Substitutions in a minibinder against cyclic pyranopterin monophosphate synthase

Target, bacterial cyclic pyranopterin monophosphate synthase: MTGSRASAGEQAAAGTRDTGEQLTHLRPEGGVRMVDIGDKSVTLRKAVARGEIKMSPQTLALICQGKVAKGDVLTTAQIAGIMAAKRTQELIPLCHQINLTGVDVELRPNPERSVVEVEAIAKLEGKTGAEMEALVAVAVSCLTVYDMCKAVDRGMEIGRIRLVEKSGGKSGAFIREEER

Starting minibinder, 67 residues: QSEVEKSVLIELANAPDNDSIDELWEKFERKSKGESPKTKESFLKSALDNGLITQAEYDEFVRRVNQ

Here is the predicted structure of the unmutated complex.
């Protein structure tokens, strides 16, 4: 068996195939003006994400009444989301280590739609945004609700995980219109 | 009471991973200010059970609460 050293095939010949192709990220010629690291400053950055987990009305009632055997579902899921946001680089391979200054996670039961709504707000000082941290916080909060309640409701459905807002950084602000 | 416990747990969950034991203690004490020693100890047990503090930190904080 070969050693651990591997070359994933030859680097494709770098060059202009036709004038329409740009190698701005990789090229040794000055076409790589993607010194993104040099242009990114450390700024305060904020991201908001939302999602939900749908369940039977009976399951939601158990959560709200504090009758789930594994413990306080909403608080435990909140803590899990915060902890996951802090470890996003361990879960998403291309995410960089960041210094979160705060993560807020809120879970709100909604009896009319039979869901628990989840919102995460991640803030950091850094050169990259906090979008993934907010999204991961929502996802893991929903997974924690599922895990704690799966004995009584295997049909729960996690969904609508989406970025709602981001601000700070050079790419500008984003606000999802229907979330206003 | 439930709100104070939640506030304590959230504060500890948000604490930077490199906080010293004294920095964690100050965060715990600030959020649990005014609670009885028994109540503070129950908060610490909840924090331990949720993986927010180590057993060593729990033991030290219980000692500080009772002195």
């Amino acid at each position: 068996m070969t050693g651990s050293r591997a070359s994933a095939g030859e680097q494709a010949a770098a060059g202009t195939r036709d004038t329409g192709e740009q190698l701005t990220h990789l090229r040794p010629e000055g076409g790589v003006r993607m010194v993104d690291i040099g242009d990114k400053s450390v700024t305060l950055r904020k991201a908001v994400a939302r999602g939900e987990i749908k369940m039977s009305p009976q399951t939601l009632a158990l959560i709200c009444q504090g009758k789930v055997a594994k413990g306080d579902v909403l608080t435990t899921a909140q803590i899990a989301g915060i902890m996951a946001a802090k470890r996003t680089q361990e879960l998403i391979p291309l995410c960089h280590q960041i210094n979160l200054t705060g993560v807020d996670v809120e879970l709100r039961p909604n009896p009319e739609r039979s869901v628990v709504e989840v919102e995460a707000i991640a803030k950091l000082e850094g050169k990259t945004g906090a979008e993934m941290e907010a999204l991961v916080a929502v996802a893991v909060s929903c997974l924690t609700v599922y895990d704690m309640c799966k004995a009584v409701d295997r049909g729960m459905e996690i969904g609508r995980i989406r970025l709602v807002e981001k601000s700070g950084g050079k790419s500008g602000a984003f606000i999802r219109e229907e979330e206003r | 009471q439930s709100e104070v416990e939640k506030s304590v747990l959230i504060e500890l969950a948000n604490a930077p991973d490199n906080d010293s034991i004294d920095e964690l203690w100050e965060k715990f004490e600030r959020k649990s200010k005014g609670e009885s020693p028994k109540t503070k100890e129950s908060f610490l047990k909840s924090a331990l059970d949720n993986g927010l503090i180590t057993q060593a930190e729990y033991d030290e904080f219980v000692r500080r609460v009772n002195q």

The site was a largely helical face of the target, with hydrophobic Ile79, Ile82 and Met83 flanked by Thr75, Gln78, Lys86 and Arg87. From binder helix 1, Lys6 lay against Thr75, Leu9 against Ile79, Ile10 against Gln78 and Ile82, and Ala13 against Ile82, while Asn14 reached Val103 on a target strand. In the binder's loops, Asp17 formed salt bridges with Lys86 and Arg87, and Leu52 covered Ile79 and Met83.

Every structure and binding outcome here was computed, and nothing was measured. Each round modified the best design so far, called the baseline.

In round 1, our calculations indicated that K6Y with N50A strongly disfavored complex formation. Binder Lys6 had rested on target Thr75, while Asn50, in binder helix 3, had no persistent contact. The variant could not be placed reliably on the target, and neither substitution could be singled out.

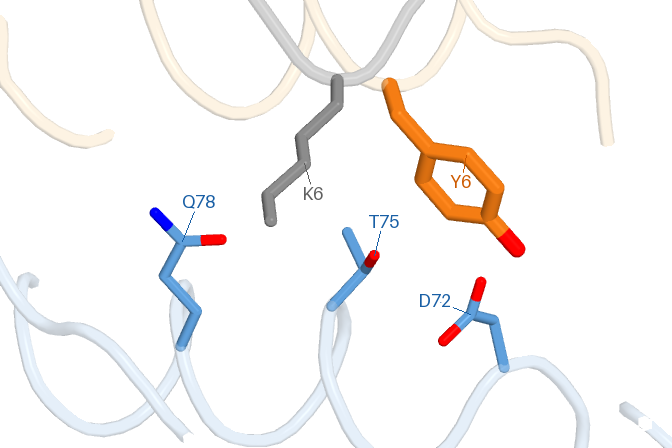
K6Y near target Asp72, Thr75 and Gln78, with the old side chain in gray, the new one in orange and target residues in blue. These views use one predicted model apiece and draw its polar contacts as dashes; the discussion ignores those that don't recur across predictions.

In round 2, the predicted effect of A15E on binding was negative. The backbone of binder loop residue Ala15 had hydrogen-bonded to target Lys86. Glutamate might seem to suit a nearby lysine, but no dependable pose emerged to explain the loss.

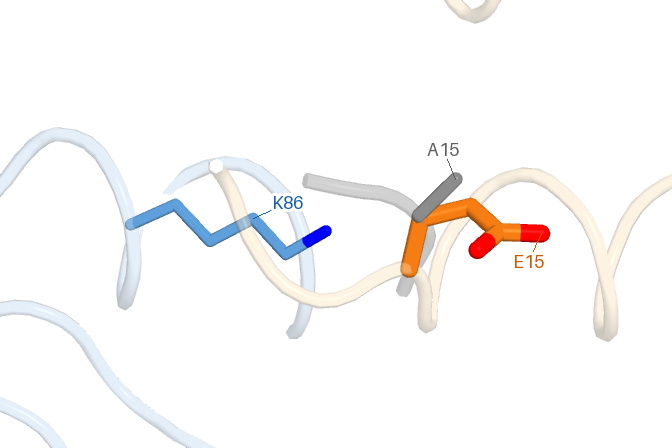
A15E beside target Lys86.

Carrying N14D and N50E, the modelled complex of round 3 appeared far less stable than the baseline. Binder Asn14 had touched target Val103 and hydrogen-bonded to its backbone. Aspartate lacks the amide's hydrogen-bond donor, which may have mattered, but the pose was uncertain and Glu50 could also have contributed.

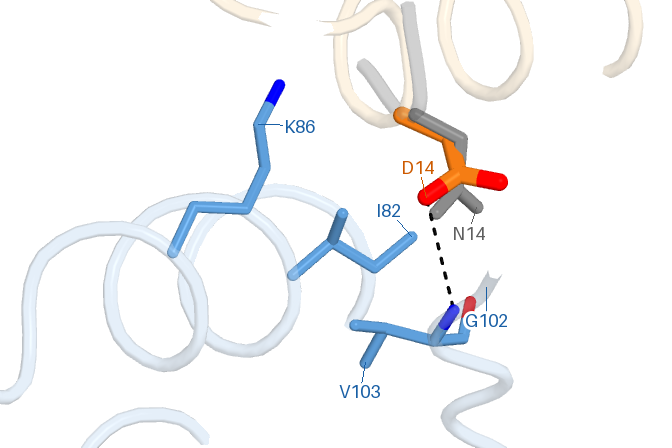
N14D with target Ile82, Lys86, Gly102 and Val103.

In round 4, the expected effect of L9M with N50F on affinity was beneficial. Binder Met9 kept leucine's contact with target Ile79, and Phe50 settled against Thr76 and Ile79, where asparagine had no lasting hold. The ring plausibly buried more nonpolar surface, though this round did not separate the substitutions. Both entered the baseline.

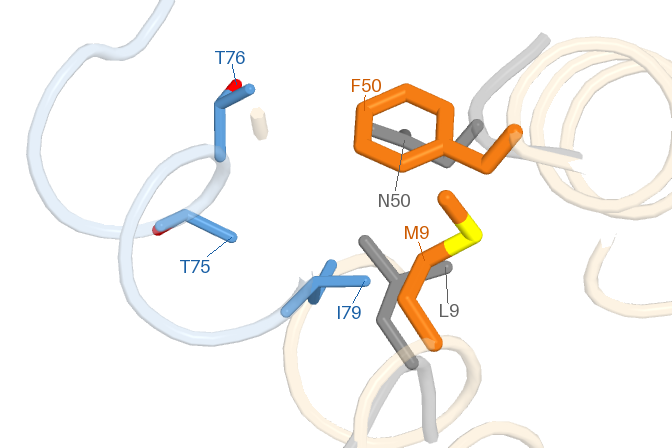
N50F and L9M with target Thr75, Thr76 and Ile79.

The computed binding call for L52Q in round 5 was a loss. Binder Leu52 had spanned target Ile79 and Met83, whereas glutamine retained only Met83. A polar amide was probably a poorer match for this hydrophobic patch.

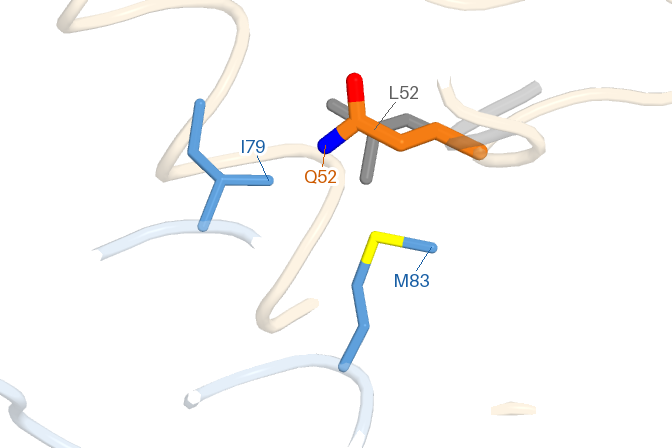
L52Q with target Ile79 and Met83.

Round 6 evaluated Q1M with S42E, and this binder was predicted to bind far more weakly than the baseline. Neither the binder's N-terminal residue nor position 42 in helix 3 held a stable target contact, before or after. Elsewhere, binder Phe50 gained target Thr75, but Met9 lost Ile79 and Asp17 lost its salt bridge to Lys86. This suggested an indirect shift of the interface, of unclear cause.

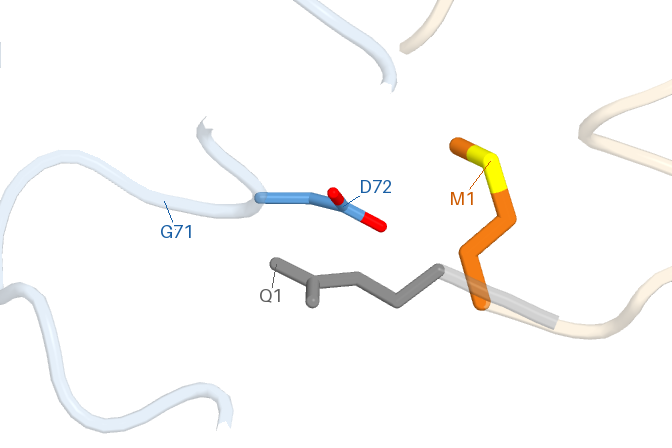
Q1M near target Gly71 and Asp72.

In round 7, calculations indicated that A13L strongly disfavored complex formation. Binder Ala13 had sat against target Ile82 with its backbone hydrogen-bonded to Lys86. The variant gave no trustworthy pose, so crowding by the larger side chain remained an inference.

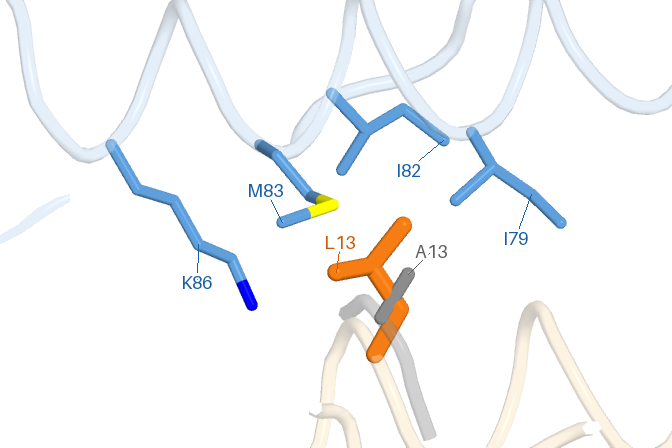
A13L among target Ile79, Ile82, Met83 and Lys86.

In round 8, the modelled effect of N14K on binding was positive. The binder gave up asparagine's hydrogen bond to the target Val103 backbone, while Lys14 lay along Ile82 and formed a salt bridge with Asp104. Lysine seemed to suit both neighbors, offering a hydrocarbon stem to the isoleucine and a charged tip to the aspartate. N14K joined L9M and N50F in the baseline.

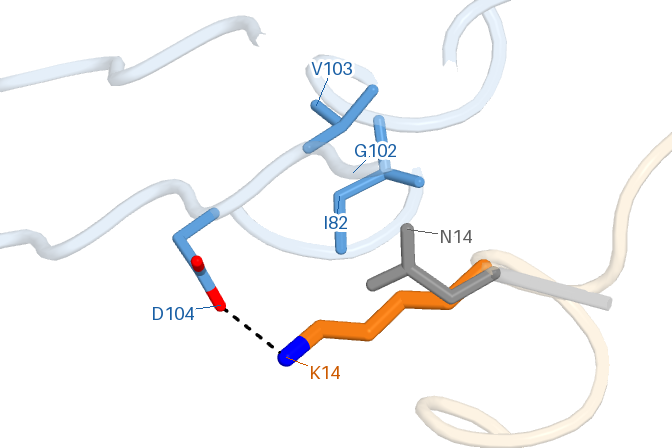
N14K with target Ile82, Gly102, Val103 and Asp104.

With A15W and F50Y in round 9, the predicted complex appeared much less stable than the baseline. Binder Trp15 kept the backbone hydrogen bond to target Lys86. Tyr50 preserved the packing against target Thr76 and Ile79 and added a hydrogen bond to Thr76. These contacts did not explain the drop.

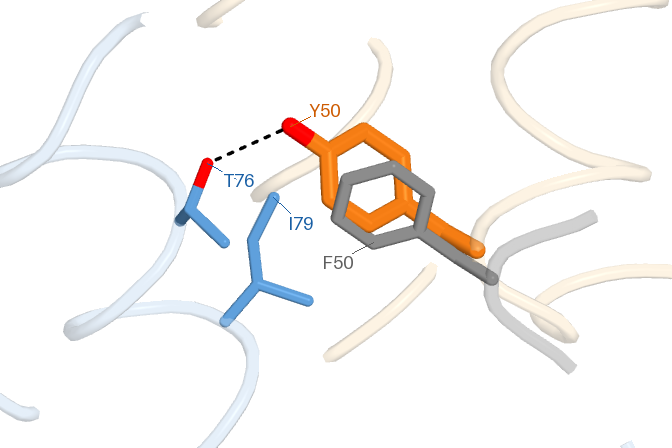
F50Y with target Thr76 and Ile79.

In round 10, the expected effect of K6M with F50I on affinity was detrimental. In this baseline, binder Lys6 formed a salt bridge with target Asp72; methionine lost it but still touched Thr75. Binder Ile50 only grazed Ile79 and Met83, where the ring had covered Thr76 and Ile79. Either loss could have mattered, and new contacts from binder Ile10, Lys14 and Asp17 to target Thr75, Asp104 and Asn99, respectively, evidently did not compensate.

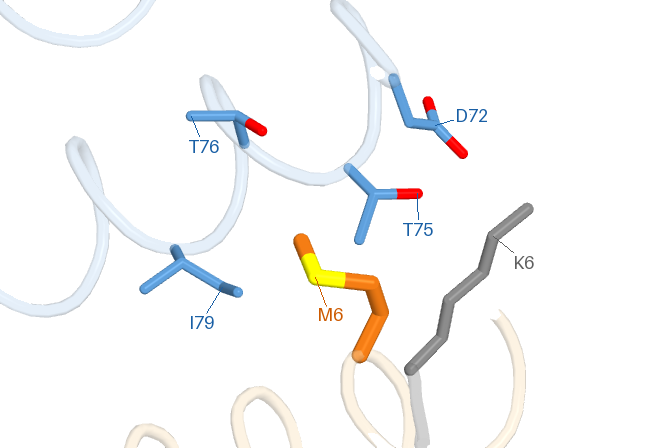
K6M with target Asp72, Thr75, Thr76 and Ile79.

The computed call for A13F in round 11 was a large loss of binding. No reliable bound arrangement was found. As with leucine, the likely reason was too little room where binder Ala13 approached target Ile82 and Lys86.

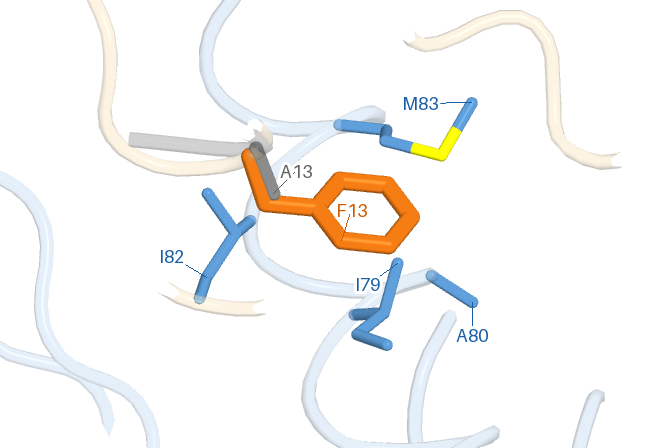
A13F laid onto the earlier design's pose, with target Ile79, Ala80, Ile82 and Met83.

Round 12 evaluated A13L again, now alongside Lys14, and predicted binding was far weaker than the baseline's. Binder Leu13 kept the backbone hydrogen bond to target Lys86 but leaned on Ile79 instead of Ile82. Binder Lys14 also left Ile82, and Asp17 lost its bridge to Lys86. In exchange, Lys14 gained packing with target Asp104 and a backbone hydrogen bond with Val103, and binder Pro16 met Thr101. The added bulk seemed to push helix 1 out of its favored position.

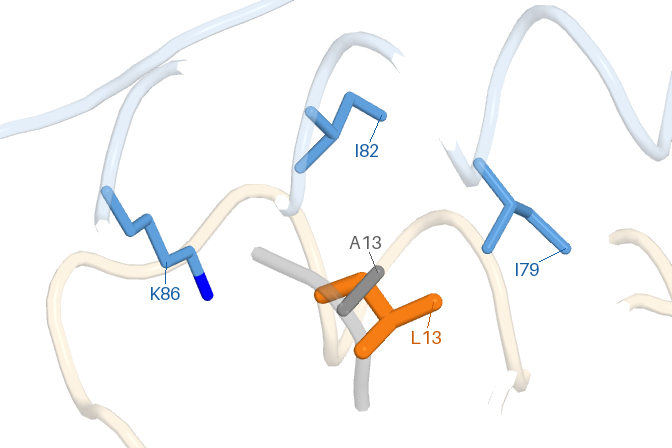
A13L with target Ile79, Ile82 and Lys86.

In round 13, our calculations indicated that Q1M favored complex formation. Binder Gln1 had only brushed target Thr75, whereas methionine packed against it, perhaps using the threonine's methyl group. Q1M was carried forward. The contrast with round 6 cast suspicion on S42E, although that variant also lacked Lys14.

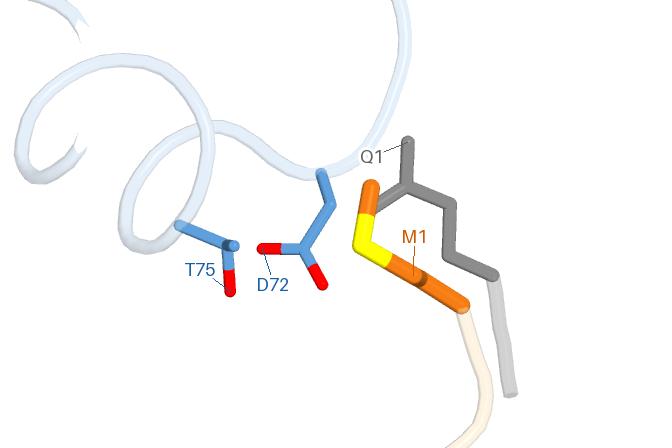
Q1M near target Asp72 and Thr75.

In round 14, the predicted effect of F50Y on binding was about neutral. Binder Tyr50 kept the ring contacts with target Thr76 and Ile79 and hydrogen-bonded to Thr76, while Met1 lost its contact with Thr75. The baseline retained Phe50. Tolerance of tyrosine here made A15W the likelier cause of the loss in round 9, though it was never tested alone.

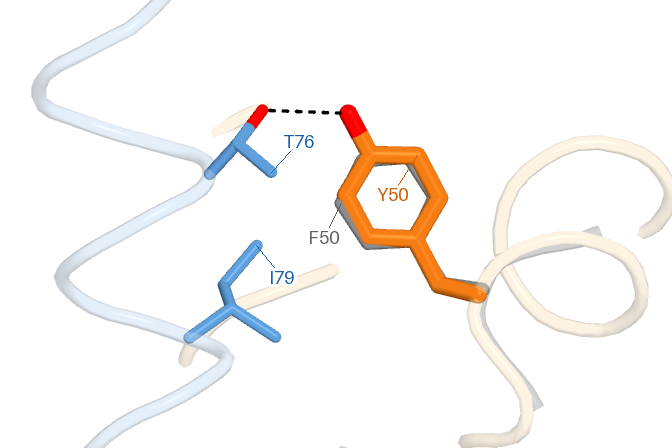
F50Y beside target Thr76 and Ile79.

Carrying F50I, the modelled complex of round 15 appeared less stable than the baseline. Binder Ile50 touched target Ile79 but no longer Thr76. Hydrophobicity alone seemed insufficient without the reach of an aromatic ring.

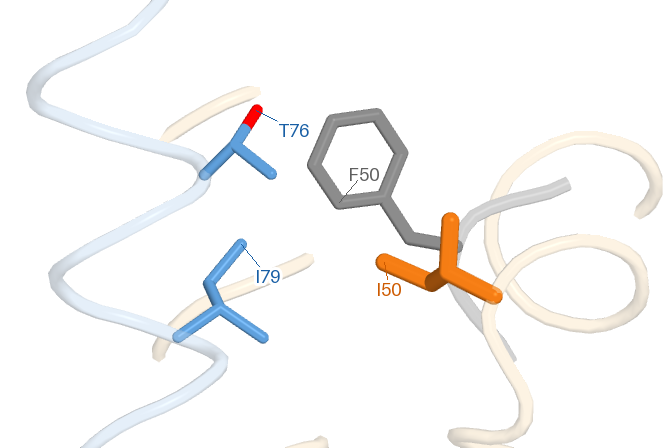
F50I beside target Thr76 and Ile79.

The best design was that of round 13, carrying Q1M, L9M, N14K and N50F. It ranked far above the start in predicted binding, and its interface was modelled with confidence.

Final sequence: MSEVEKSVMIELAKAPDNDSIDELWEKFERKSKGESPKTKESFLKSALDFGLITQAEYDEFVRRVNQ

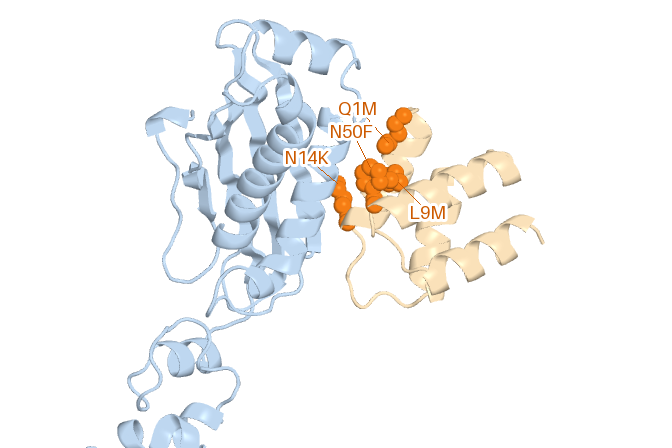
The whole final complex, with the target in pale blue, the binder in pale orange and side chains that differ from the start as orange spheres.

Overall, the predictions favored a binder that covered the target's helical face with nonpolar side chains: Met9 and Leu52 around Ile79, with Leu52 also on Met83, Ile10 on Gln78, Met1 on Thr75, and phenylalanine or tyrosine at position 50 across Thr76 and Ile79. They favored a small alanine at binder position 13, against Ile82, and alanine at 15, both with backbones bonded to Lys86. Complementary charges bordered this patch, pairing binder Lys6 with Asp72, Lys14 with Asp104, and Asp17 with Lys86 and Arg87. Support for binder positions 6, 9, 10 and 17 came mainly from contacts, since none was varied alone. The predictions argued against bulk at 13, glutamate at 15, isoleucine at 50 and glutamine at 52, and less certainly against tryptophan at 15, glutamate at 42 and replacing Lys6.